User: The target is phage head closure protein, with this sequence: MKYKSDINTCNSGIVSIGTDKKTKTKYGGQINVKSIGDLANVHRFFFEELSKRERDFLMVSALGHSLSMKIKIPFNTLVKSKQYAVIGKDLFTISYIDHDKYCENLFLYLESVTKDE

The starting nanobody, numbered sequentially along the chain: EVQLVESGGGLVRAGGSLRLSCAASLRTSDSTSRAMGWFRQDPGKEREFVAAINWNNGRTSYPDSVKGRFTISKDNARNAVYLQMNNLKPEDTAVYYCAVVVLHLSTGEFDEYWGQGTQVTVSS

Expert: All structures and effects on binding here are computed, and none has been tested by experiment.

User: What does S61T+L103G do to the nanobody?

Expert: The calculation disfavors it. Binder S61 in CDR2 grazes target S66, while L103 in CDR3 packs against target L63. Glycine removes that hydrophobic side chain and may loosen the loop, but the variant has no reliable pose, and neither substitution can be blamed alone.

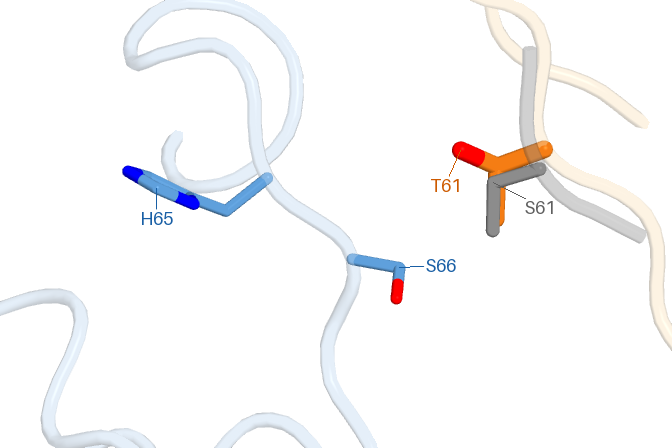
Binder S61T near target H65 and S66, with the old side chain gray, the new one orange and target residues blue. Dashes in these pictures mark polar contacts in a single prediction; the text follows the consensus of the predictions, so the two can differ.

User: How about S33T?

Expert: It is disfavored. In CDR1 of the parent, still the starting design, S33 hydrogen-bonds to the backbone of target A62. Threonine retains a hydroxyl, yet the variant cannot be placed with confidence, and the contacts do not say why.

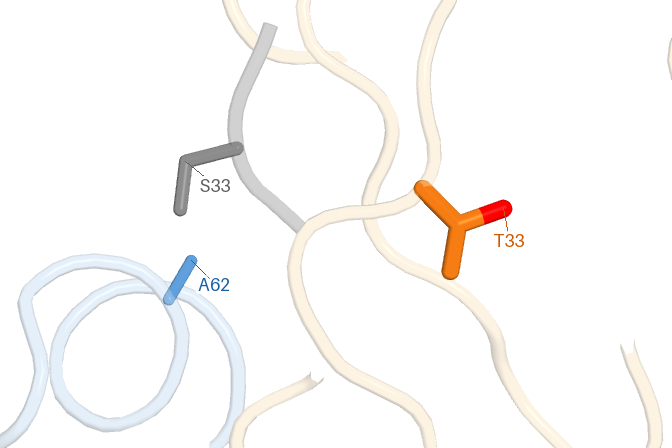
S33T near target A62, with the variant laid onto the parent's pose.

User: And R59E+S61N+V100L?

Expert: This combination is disfavored, and its pose is uncertain. Binder R59 in CDR2 hydrogen-bonds to the target's G64 backbone, packs against H65 and forms a salt bridge with E111. Glutamate could repel E111, though the changes at binder S61 and V100, which lightly touch target S66 and L58 respectively, may also matter.

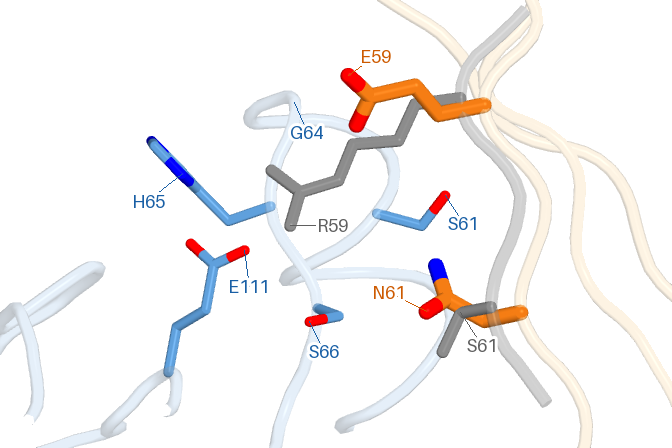
Binder R59E and S61N beside target S61, G64, H65, S66 and E111.

User: What happens with S33A?

Expert: The calculation is indifferent, so the parent stays. Alanine gives up the hydrogen bond to target A62 and only brushes that residue, suggesting the bond is dispensable.

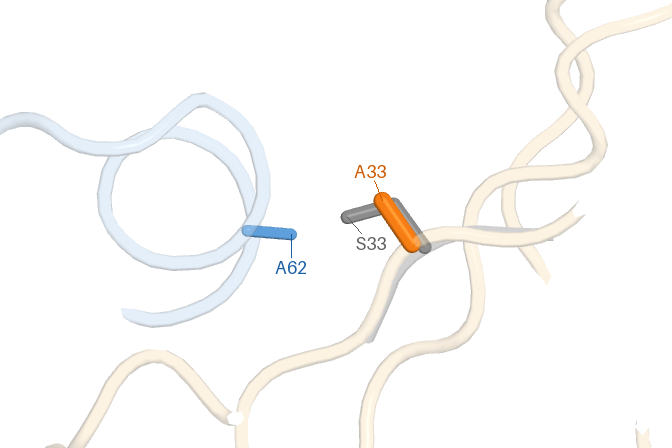
S33A beside target A62.

User: What about A35V+N57S+D111E?

Expert: The set is disfavored and yields no dependable pose. Binder A35 in CDR1 lies against target S61 and A62, where valine may be too bulky. Binder N57 only skims target G64 and D111 has no stable contact, so crowding is a plausible but unisolated cause.

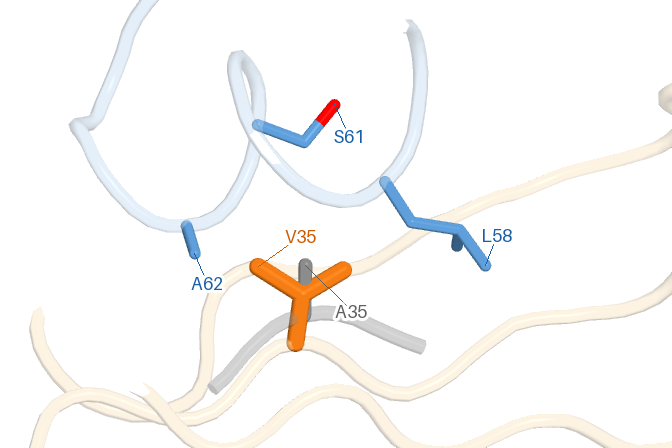
A35V beside target L58, S61 and A62.

User: How does R59K+L103R fare?

Expert: It is favored and becomes the parent. Binder K59 keeps the E111 salt bridge and H65 packing on the target, but loses the hydrogen bond to G64. Binder R103 still packs against target L63, presumably through its aliphatic stem, and S33 loses its bond to target A62. These contacts do not explain the gain.

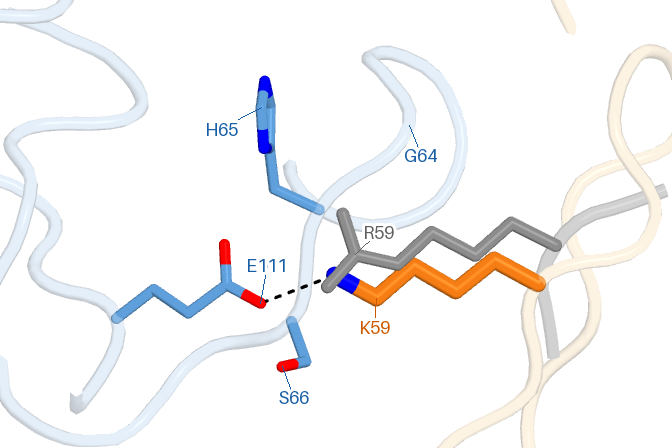
R59K with target G64, H65, S66 and E111.

User: What comes of A99K+V100T+F110V in CDR3?

Expert: The result is about even, and the parent is kept. Binder K99 adds a salt bridge to target E54 and packs on L58, which alanine only grazed; position 100 still skims L58. The binder's S33 bond also returns. However, V110 loses phenylalanine's packing on target M59, L63 and Y96, and binder E112 comes close to the like-charged target E54. Gains and losses may cancel.

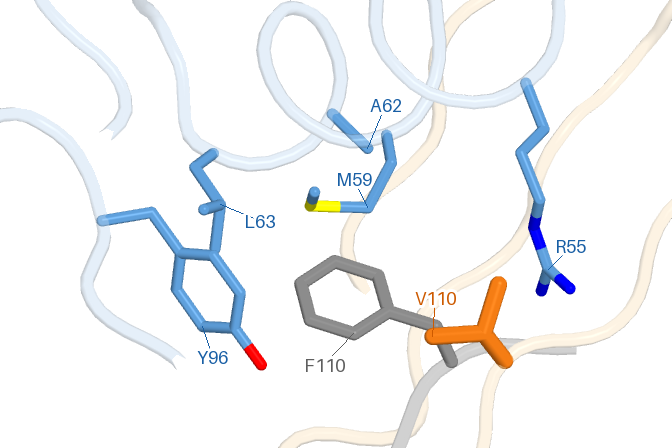
F110V with target R55, M59, A62, L63 and Y96.

User: And T28S+S33I+K59R?

Expert: The calculation strongly disfavors it, with no trustworthy pose. In the parent, binder T28 makes no lasting contact, S33 brushes target A62, and K59 pairs with target E111. Arginine made that same salt bridge in the starting design, so the contacts offer no clear cause.

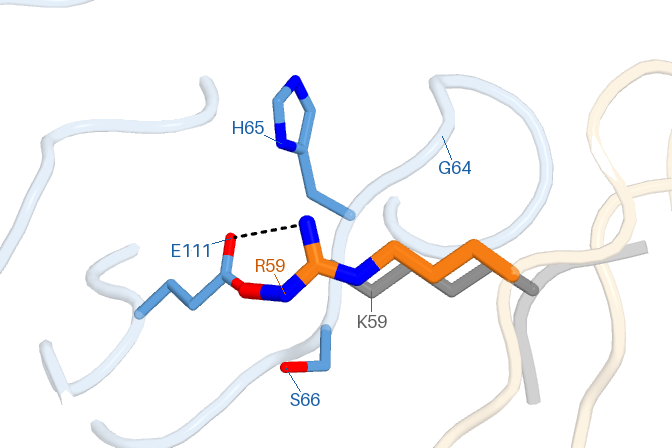
K59R near target G64, H65, S66 and E111.

User: What does A52V do?

Expert: It is favored, and the variant is the new parent. Alanine at this CDR2 position hardly reaches target L58 and S61, whereas valine packs against both. Binder A99 now packs on L58 too. The two added methyl groups probably fill a small gap against the target helix.

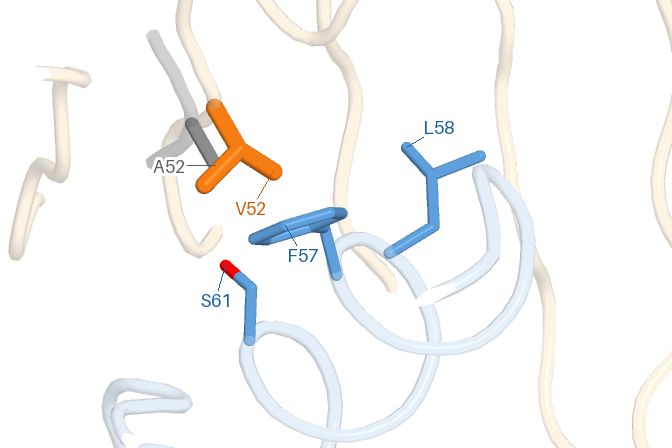
A52V with target F57, L58 and S61.

User: How about R34L+F110T?

Expert: That pair is disfavored. Binder position 34 in CDR1 grazes target A62 either way. T110 keeps the binder's backbone hydrogen bond to target R55 and adds another to that residue, but loses the ring's packing on M59 and L63. The polar contact may not repay the lost hydrophobic burial, although R34L could contribute.

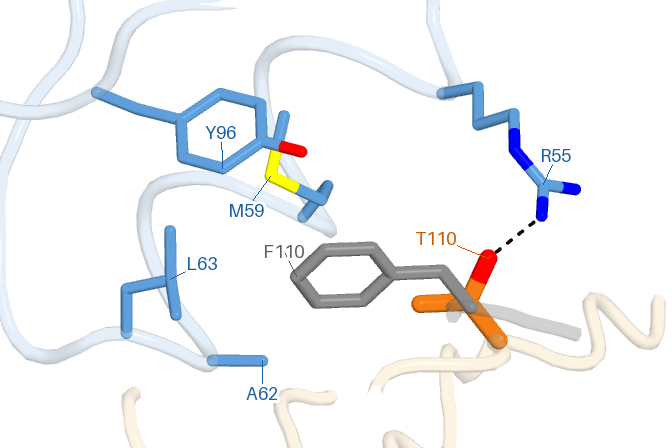
F110T with target R55, M59, A62, L63 and Y96.

User: What about S33I+V101Y+E109G?

Expert: The calculation favors it, and all three substitutions carry forward. Binder V101 in CDR3 packs on target L58 and M59; tyrosine extends this to R55 and A62. Neither I33 nor G109 holds a steady target contact. Binder K59 gains a hydrogen bond to the target's G64 backbone, while R103 leaves target L63 and F110 leaves M59 and L63. The broad ring lying on the helix is the likeliest source of the gain, but it is not tested alone.

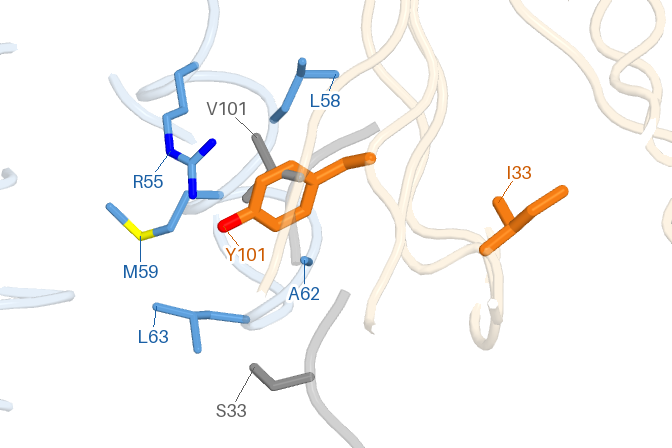
V101Y and S33I with target R55, L58, M59, A62 and L63.

User: What happens with K59G?

Expert: It comes out roughly neutral, leaving the parent in place. Glycine forfeits the contacts with target G64, H65 and E111 and merely brushes target S61. Those interactions apparently add little in this design, perhaps because a salt bridge at the interface's edge competes with water.

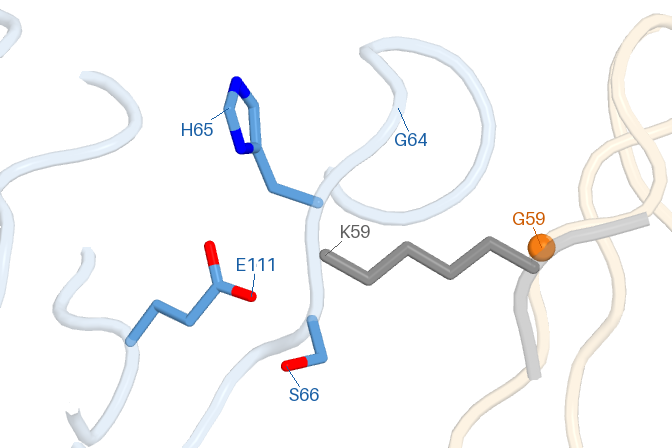
K59G near target G64, H65, S66 and E111.

User: And A35Q+F110W?

Expert: This is strongly disfavored, and no pose is convincing. Binder A35 packs on target A62, and F110 now contributes only a backbone hydrogen bond to target R55. Both replacements are larger. Glutamine may crowd the helix, but tryptophan's effect cannot be separated out.

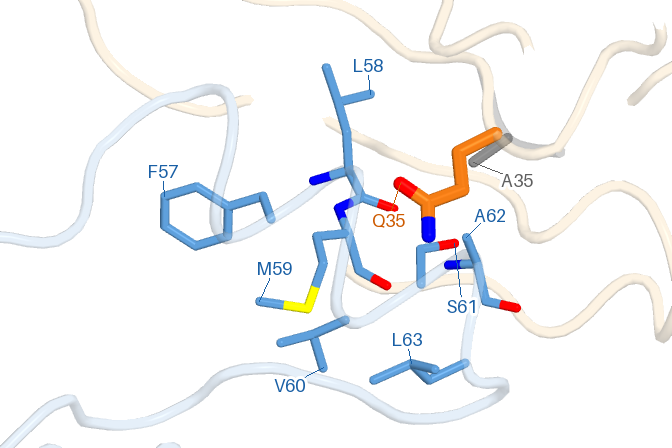
A35Q near target residues F57 through L63, with the variant laid onto the parent's pose.

User: How does A35M+I53Y+S61G fare?

Expert: It is heavily disfavored, with the binder's placement unresolved. Binder I53 lightly touches target S61, and binder S61 lightly touches target S66. Methionine again enlarges the residue facing target A62, which fits a shortage of space, though the added tyrosine or the flexible glycine could also disturb CDR2.

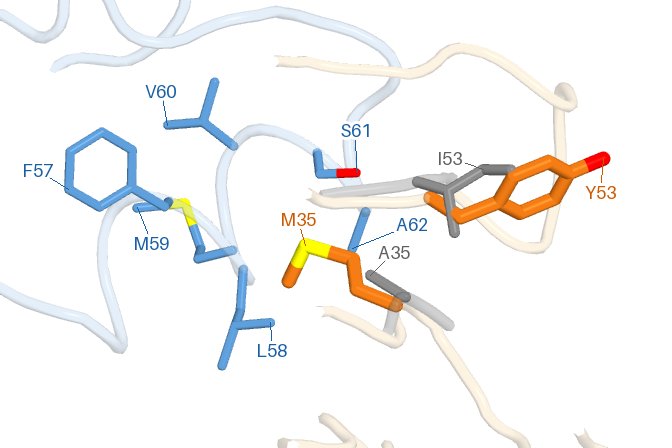
A35M and I53Y near target residues F57 through A62, with the variant laid onto the parent's pose.

User: What about R34F+D111N?

Expert: The calculation disfavors it by a wide margin and finds no reliable pose. Binder R34 and D111 only skim target A62 and R55, respectively, which does not explain so large a drop. Each substitution removes a charge, possibly affecting loop shape or attraction to the target.

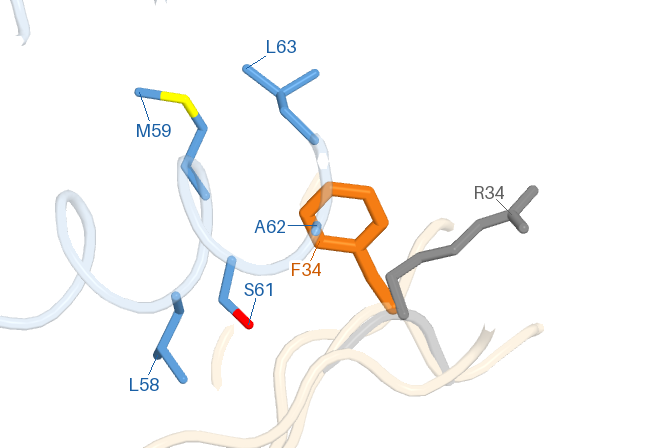
R34F near target L58, M59, S61, A62 and L63, with the variant laid onto the parent's pose.

User: And V52Y?

Expert: It is strongly disfavored. Binder V52 packs against target L58 and S61, and with tyrosine there the complex cannot be modeled confidently. A space that suits valine better than alanine is probably too small for an aromatic ring.

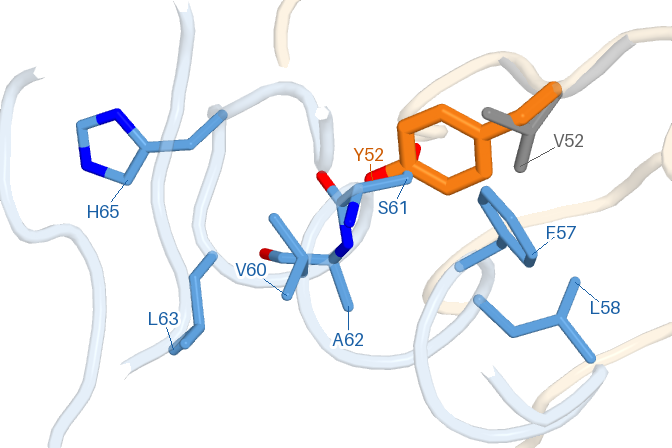
V52Y near target F57, L58, V60, S61, A62, L63 and H65, with the variant laid onto the parent's pose.

User: Which design is best overall?

Expert: It carries S33I+A52V+R59K+V101Y+L103R+E109G. The calculation favors it far above the start, with moderate confidence in the modeled interface.

Its sequence is: EVQLVESGGGLVRAGGSLRLSCAASLRTSDSTIRAMGWFRQDPGKEREFVAVINWNNGKTSYPDSVKGRFTISKDNARNAVYLQMNNLKPEDTAVYYCAVYVRHLSTGGFDEYWGQGTQVTVSS

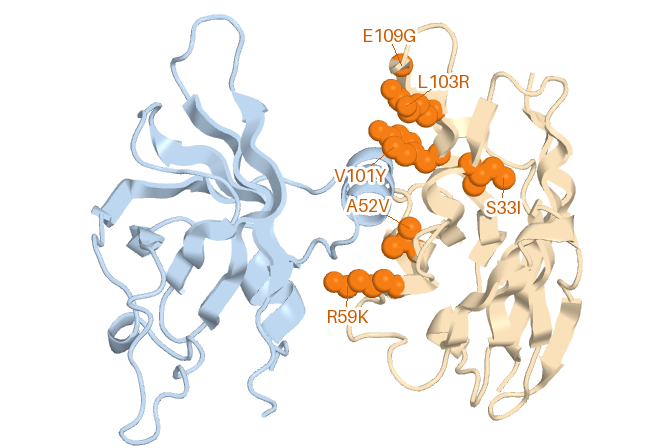
The final complex, with the target pale blue, the binder pale orange and side chains that differ from the start as orange spheres.

User: What does this target want from a binder?

Expert: The predictions favor close, mostly hydrophobic coverage of the target helix from E54 to A62. On the binder, that means valine at 52 against target L58 and S61, and probably a broad aromatic at 101 across target R55, L58, M59 and A62. Alanine at 35 appears to suit the close approach to target A62.

Several supporting contacts are never varied, so their importance is inferred. The binder's framework residues F39, R47, F49 and W114 together cover target E54, F57 and L58. Binder N54 hydrogen-bonds to target S61, and binder E112 forms a salt bridge with target R55, which also bonds to the backbone of binder F110. Lysine at binder 59 complements target E111, but appears optional.

The predictions argue against tyrosine at binder 52. Less certainly, since these changes come in combinations, they discourage enlarging 35, placing an acid at 59, or replacing R34 with a hydrophobic residue. Well-fitted packing on the helix seems to count for more than extra polar contacts around it.